Student: The target is an archaeal SCP2 domain-containing protein: MDELEQLLNEAIEKFKAKIEEDGAIKKELVGIKRTLFINVIDKDGYSFILDGPEIKDFKRGAIDEPDVKVTATEEDFILLFKGELKPMKAWATKRLVVKASIDDLLRVRKFLG

The starting minibinder is: DAYDDLKKFVKKLKRENGGDYEFFESLFDLLREAERALEEGDFEEYFADIFFIFELLKKFLYKEIEKNPKYKKYLRLIKDLEKSFYKLYKAFLQ

A model of the two together, with the target as the first chain:
């Protein structure tokens, strides 16, 4: 398991724990179904499904027509998930590119605290 | 003042659009966050908030143009204003 895959698994587990401990977040996610693709430049990346409130089917590789697609280099994703690069700074400098609906962009910003 | 121009633009767009209450409330929340970041001297957060607002506005306007081409002028105005903020951001990074 490479470093990015380990960091991503850890981030997913933290998010799952936050969903279980915060009933408001859980309620907001119920009924929301989204496919997500972590597009690692020059690599396969990772994908998973939010079938709210559950996160399912984490795997290496792309998913067709993802609802939310985030793109960065492997190095920048590692910095992001370690907390050494702030998501909004990465986004403002185009080190992180996010393709999503307006509602999903606002939701992603809210959860990337 | 580019920030004041952005605030005035968002207010005018809300008034003329009339329909997307939740979207405009979100934009005003982001503007308040940007204002607070500027007051606190957190310029990295300020510019991040500003460019996020521009991305939301462009996405909104692209959708509105499909319904009514008059919104094309607003998209041009926003792109020009965003360029002004990029010049300010580049100067800040020096």
């Amino acid at each position: 398991m490479d470093e990015l895959e380990q960091l991503l698994n850890e981030a997913i587990e933290k998010f799952k724990a936050k969903i279980e401990e915060d009933g408001a977040i859980k309620k907001e996610l119920v009924g929301i179904k989204r496919t997500l693709f972590i597009n690692v430049i020059d690599k396969d990346g990772y994908s998973f499904i939010l079938d709210g409130p559950e996160i399912k089917d984490f795997k290496r590789g792309a998913i067709d027509e993802p609802d939310v697609k985030v793109t960065a280099t492997e190095e920048d994703f590692i910095l992001l998930f370690k907390g050494e690069l702030k998501p909004m700074k990465a986004w403002a400098t185009k080190r992180l590119v996010v393709k999503a609906s307006i509602d999903d962009l606002l939701r992603v910003r809210k959860f990337l605290g | 003042d580019a920030y004041d121009d952005l605030k005035k633009f968002v207010k005018k767009l809300k008034r003329e659009n009339g329909g997307d209450y939740e979207f405009f409330e979100s934009l005003f929340d982001l503007l308040r966050e940007a204002e607070r970041a500027l007051e606190e001297g957190d310029f990295e957060e300020y510019f991040a908030d500003i460019f996020f607002i521009f991305e939301l506005l462009k996405k909104f306007l692209y959708k509105e143009i499909e319904k009514n081409p008059k919104y094309k002028k607003y998209l041009r105005l926003i792109k020009d204003l965003e360029k002004s903020f990029y010049k300010l951001y580049k100067a800040f990074l020096q």

Where do they meet?

Tutor: On a mostly helical site. Binder helices 2 and 3 cover a hydrophobic patch formed by target Met88, Trp91, Ile102, Leu105 and Leu106, with binder Phe52 in the middle. Beside it, target Arg109 forms salt bridges with binder Glu33, Glu45 and Asp49. All structures and binding outcomes here are computed, not measured. Each mutant is compared with the template, meaning the best design so far.

Student: What is your best estimate: does p.Leu38Ala strengthen, weaken or preserve binding?

Tutor: Preserves it, by this prediction. Neither leucine nor alanine at this helix 2 position makes a lasting contact with the target. The template keeps Leu38.

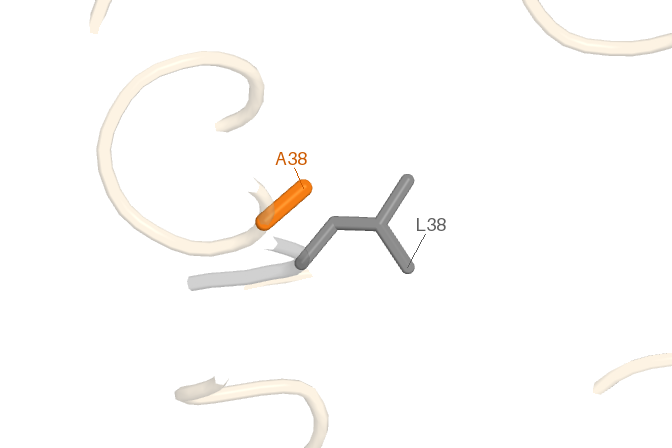
The p.Leu38Ala site, with the old side chain gray and the new one orange; target residues, blue in close-ups, are too distant to appear. These views use one predicted model apiece and draw its polar contacts as dashes; the discussion ignores those that don't recur across predictions.

Student: Rank p.Ala48Tyr against the template: which binds more strongly?

Tutor: Neither; they are predicted to be equivalent, so Ala48 stays. This helix 3 alanine rests on target Met88. Tyrosine reaches target Lys89 and Ala92 instead, while binder Tyr89 loses target Thr93, apparently an even trade.

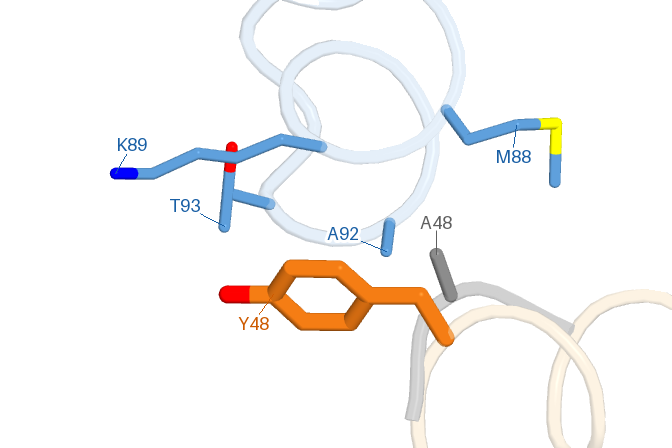
Substitution p.Ala48Tyr with target Met88, Lys89, Ala92 and Thr93.

Student: Where does the mutant with p.Glu44Gln, p.Ala48Gln and p.Tyr89Phe land?

Tutor: Far below the template in predicted binding. Originally, binder Glu44 grazes target Lys89, Ala48 meets target Met88, and Tyr89 in helix 4 meets target Thr93. The mutant cannot be placed reliably, so there are no new contacts to explain the drop.

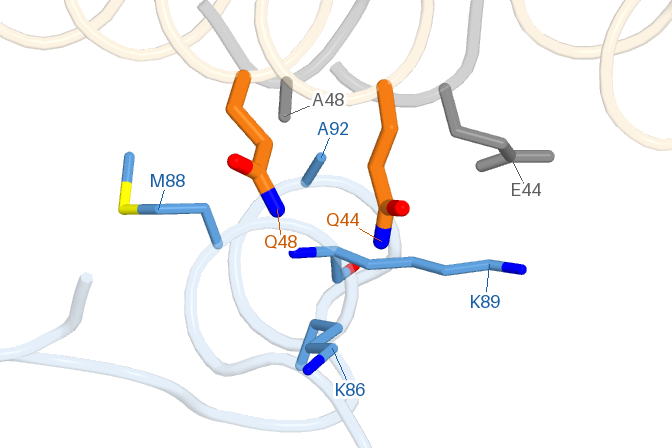
Substitutions p.Ala48Gln and p.Glu44Gln with target Lys86, Met88, Lys89 and Ala92.

Student: Does p.Leu56Ile make the association less stable?

Tutor: No, modelled stability is about the same. In helix 3, isoleucine retains leucine's contacts with target Leu105 and Leu106 and adds Ile102. Losses may offset that: binder Phe51 leaves target Trp91, and binder Lys59 loses target Ser101 and its hydrogen bond to the Ala100 backbone. The template is unchanged.

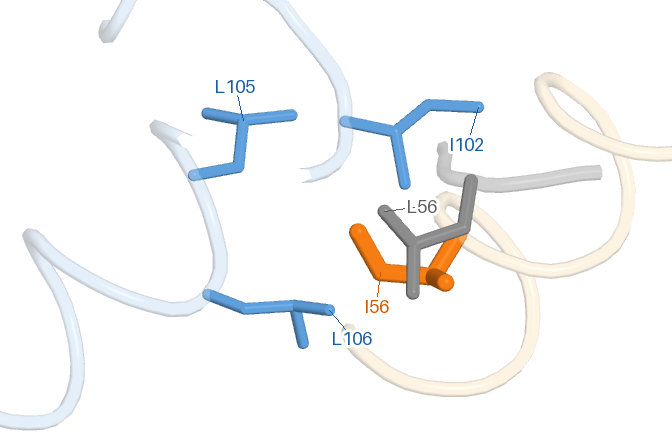
Substitution p.Leu56Ile with target Ile102, Leu105 and Leu106.

Student: Would you expect p.Ser26Tyr to strengthen, weaken or preserve binding?

Tutor: Weaken it greatly, by this prediction. The small Ser26 in helix 2 lies against target Leu106, and tyrosine leaves no dependable binding arrangement. There may be too little room for a ring.

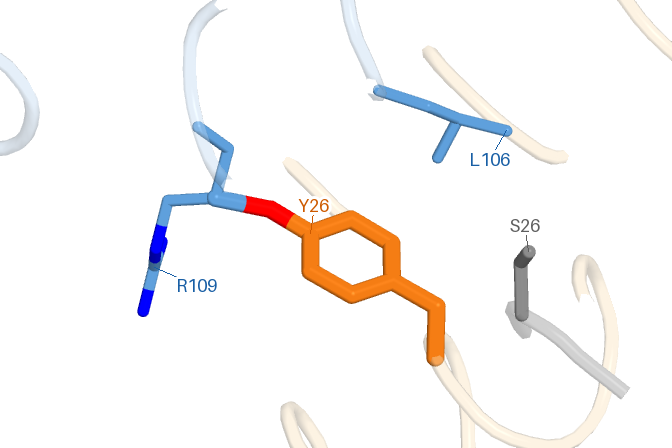
Substitution p.Ser26Tyr with target Leu106 and Arg109.

Student: Which binds more strongly, the template or a mutant with p.Glu45Asp, p.Asp49His and p.Glu55Phe?

Tutor: The mutant is predicted to be stronger and becomes the template. All three changes lie in helix 3. Positions 45 and 49 give up their salt bridges to target Arg109: Asp45 now pairs with target Lys86 and touches Lys89, while His49 settles on target Met88. Phe55 keeps glutamate's contact with target Trp91 and adds Leu105, plausibly suiting that nonpolar surface better.

Elsewhere, binder Asp42 gains salt bridges to target Lys86 and Lys89, binder Glu22 approaches target Glu28, and binder Phe51, Phe52 and Leu56 shed some packing. No single substitution can take the credit.

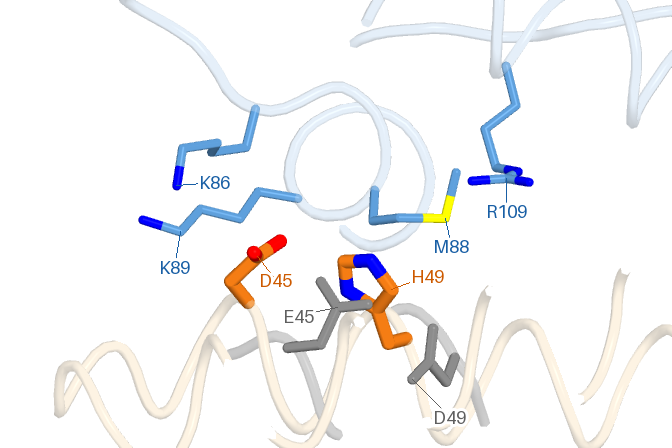
Substitutions p.Glu45Asp and p.Asp49His with target Lys86, Met88, Lys89 and Arg109.

Student: Where does p.Phe23Ile land relative to this template?

Tutor: On par, as computed. Phe23 in helix 2 has no persistent contact in this template, whereas isoleucine touches target Ile102 and Leu106. The added packing brings no evident benefit, and Phe23 stays.

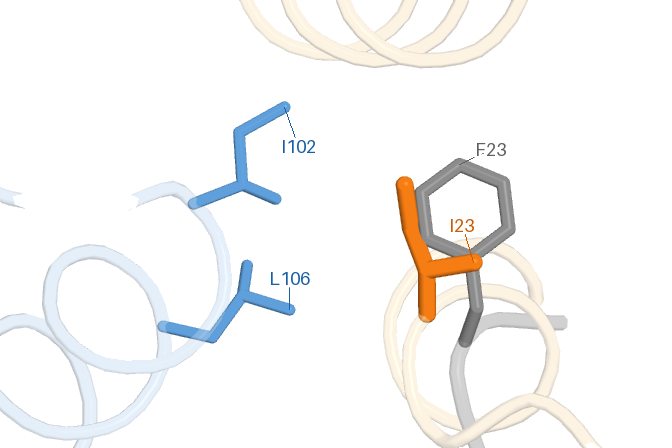
Substitution p.Phe23Ile with target Ile102 and Leu106.

Student: Do p.Glu44Asp, p.His49Asn and p.Phe55Ile together make the association less stable?

Tutor: Yes, it is predicted to be far less stable. In the template, Glu44 skims target Lys89, His49 covers target Met88, and Phe55 spans target Trp91 and Leu105. The mutant has no trustworthy placement. Removing two rings may cost packing, but the effects cannot be separated.

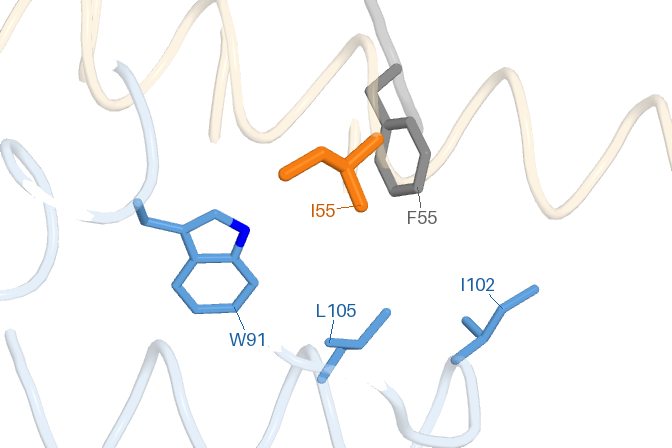
Substitution p.Phe55Ile with target Trp91, Ile102 and Leu105.

Student: What is your estimate for p.Glu44Trp: stronger, weaker or unchanged?

Tutor: Much weaker, by this prediction. Where glutamate only brushes target Lys89, tryptophan lies against Lys89 and Thr93, but binder Phe52 loses target Leu105. Bulk at the rim may disturb the central fit, or the negative charge may be missed near the target's lysines.

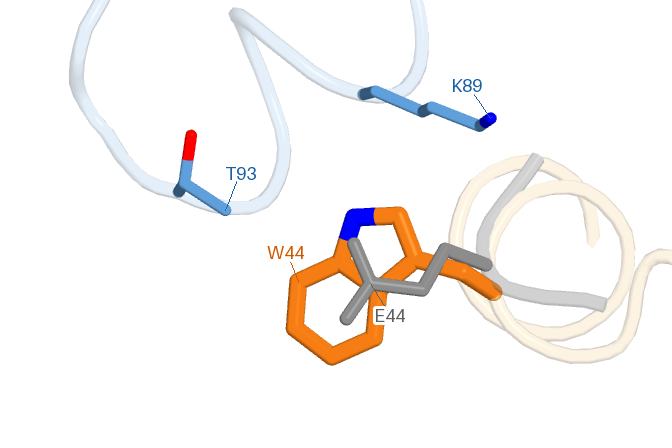
Substitution p.Glu44Trp with target Lys89 and Thr93.

Student: How does p.Phe52Tyr rank against the template?

Tutor: The template is predicted to bind more strongly. Phe52 contacts target Met88, Trp91, Leu105 and Leu106. Tyrosine keeps Met88 and Trp91 but trades the leucine packing for a hydrogen bond to the Leu105 backbone, while binder Lys59 picks up Leu105. That bond probably fails to repay the cost of burying a hydroxyl.

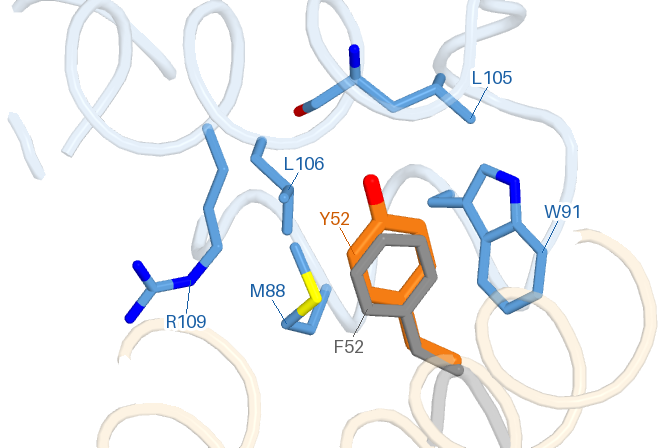
Substitution p.Phe52Tyr with target Met88, Trp91, Leu105, Leu106 and Arg109.

Student: Where does p.Glu40Ala with p.His49Glu land?

Tutor: Far below the template, as modelled. Position 40 in helix 2 has no stable contact either way. Glu49 swaps histidine's packing on target Met88 for a salt bridge to Arg109. Other contacts appear, including binder Glu44 with target Lys89, but binder Asp42 loses its bridges to target Lys86 and Lys89. The acid may draw the binder into a poorer fit.

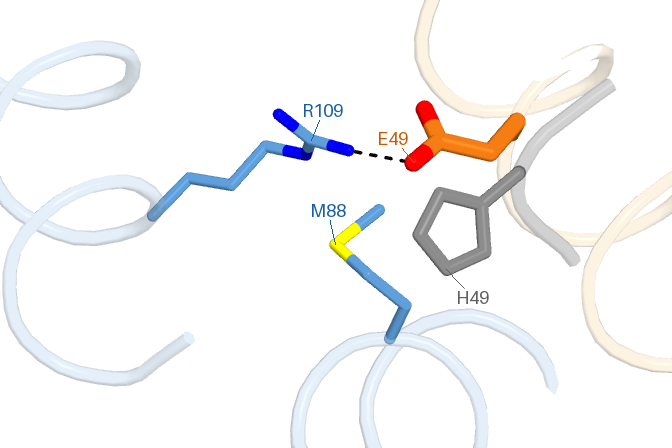
Substitution p.His49Glu with target Met88 and Arg109.

Student: Do p.Leu30Ile and p.His49Asp destabilize the association?

Tutor: Yes, severely, in the prediction. Leu30 in helix 2 leans on target Arg109 and His49 on target Met88, but the mutant finds no convincing position. Because the starting design does dock with Asp49, the cause may involve the branched Ile30 or the changed neighbors of position 49.

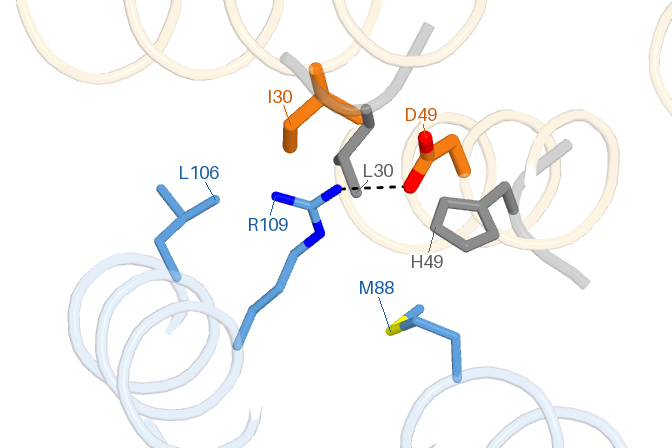
Substitutions p.Leu30Ile and p.His49Asp with target Met88, Leu106 and Arg109.

Student: Does p.Glu22His strengthen, weaken or preserve binding?

Tutor: Strengthens it, by this prediction, and His22 joins the template. Glu22 in helix 2 sits near target Glu28, another negative charge. Histidine makes no lasting contact, so the gain likely comes from relieving repulsion.

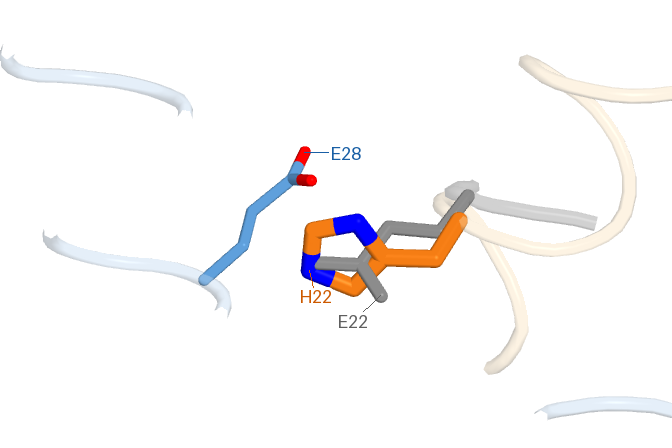
Substitution p.Glu22His with target Glu28.

Student: Rank the mutant with p.Phe23Ile, p.His49Glu and p.Leu77Glu against the template.

Tutor: The template has far stronger predicted binding. Position 23 touches target Ile102 with either residue, and position 77 in helix 4 stays off the interface, though a charge there could unsettle the fold. Glu49 again leaves target Met88 for Arg109. Despite some gains elsewhere, binder Asp42 and Asp45 lose target Lys89, and binder Phe52 loses target Leu105. The recurrence casts suspicion on Glu49 without isolating it.

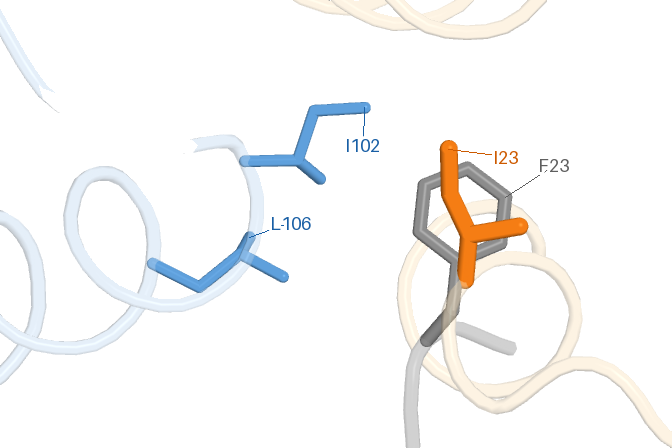
Substitution p.Phe23Ile with target Ile102 and Leu106.

Student: Where does p.Asp45Ile with p.Leu56Arg land?

Tutor: Far below the template in the prediction, with no reliable complex. Asp45 lies against target Lys86 and Lys89, and Leu56 against target Leu106. Removing an acid beside lysines and putting a charge on a hydrophobic patch could each hurt.

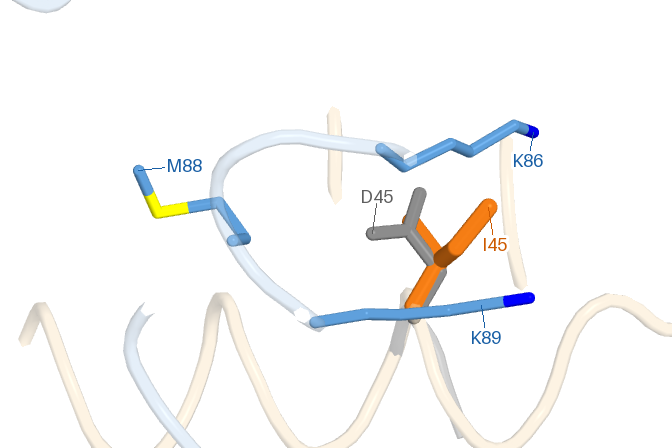
Substitution p.Asp45Ile, overlaid on the template's pose, with target Lys86, Met88 and Lys89.

Student: Do p.Leu56Ile and p.Lys63Gln make the association less stable?

Tutor: No, it is predicted to become more stable, and both enter the template. Ile56 extends leucine's contact with target Leu106 to Ile102 and Leu105. Further along helix 3, Gln63 meets target Ile102, where lysine has no regular partner, and binder Phe23 gains target Leu106. Since p.Leu56Ile alone is neutral in the starting design, the benefit may come from Gln63, the pairing or the newer background.

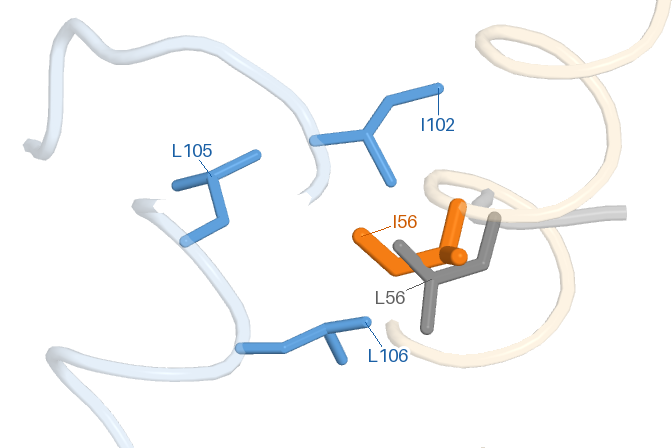
Substitution p.Leu56Ile with target Ile102, Leu105 and Leu106.

Student: What is your estimate for p.Phe52Val: stronger, weaker or unchanged?

Tutor: Much weaker, by this prediction. Valine keeps target Met88 and Trp91 and adds Ala92, but binder Phe55 and Ile56 both lose target Leu105, and contacts around target Lys89 rearrange. The smaller side chain probably underfills the center and shifts its neighbors.

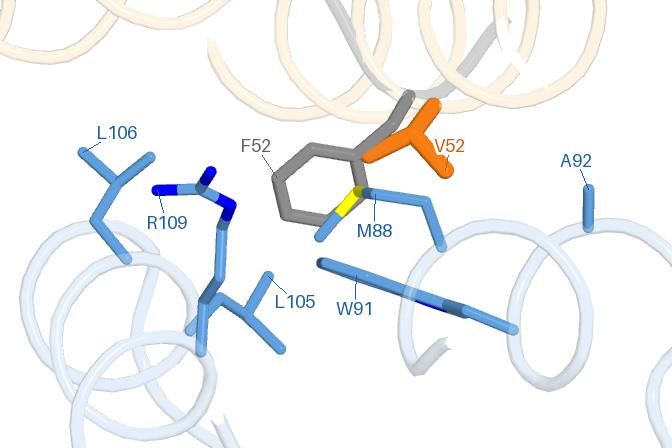
Substitution p.Phe52Val with target Met88, Trp91, Ala92 and Leu105.

Student: Which design is best overall?

Tutor: The one carrying p.Glu22His, p.Glu45Asp, p.Asp49His, p.Glu55Phe, p.Leu56Ile and p.Lys63Gln. Its predicted binding is far better than the start's, and its interface is confidently modelled: DAYDDLKKFVKKLKRENGGDYHFFESLFDLLREAERALEEGDFEDYFAHIFFIFFILKKFLYQEIEKNPKYKKYLRLIKDLEKSFYKLYKAFLQ

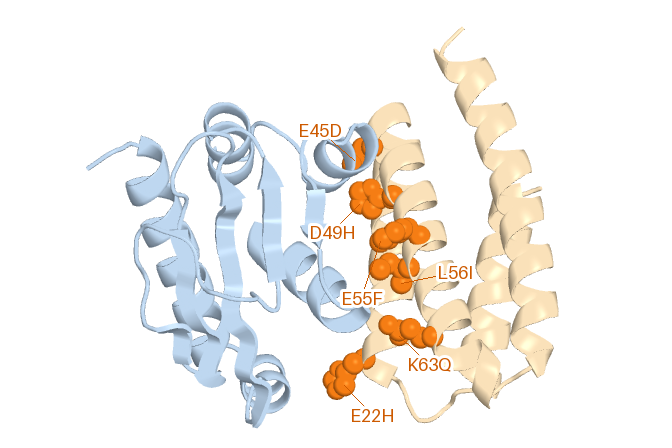
The final complex, with the target pale blue, the binder pale orange and side chains that differ from the start as orange spheres.

Student: So what does this target want from a binder?

Tutor: The predictions favor a hydrophobic center on helix 3: Phe52 against target Met88 and Trp91, Phe55 against target Trp91 and Leu105, and an aliphatic residue at 56 facing target Ile102, Leu105 and Leu106. Around it, binder Ala48 and His49 cover target Met88, binder Phe23, Lys59 and Gln63 surround target Ile102, and a small Ser26 fits against target Leu106. At the rim, they favor binder Asp42 and Asp45 near target Lys86 and Lys89, with binder Leu30 and Glu33 holding target Arg109.

Single substitutions argue against tyrosine or valine at binder position 52, large rings at 26 or 44, and an acid at 22. Glutamate at 49 and arginine at 56 also look worth avoiding, though that evidence comes only from combined substitutions.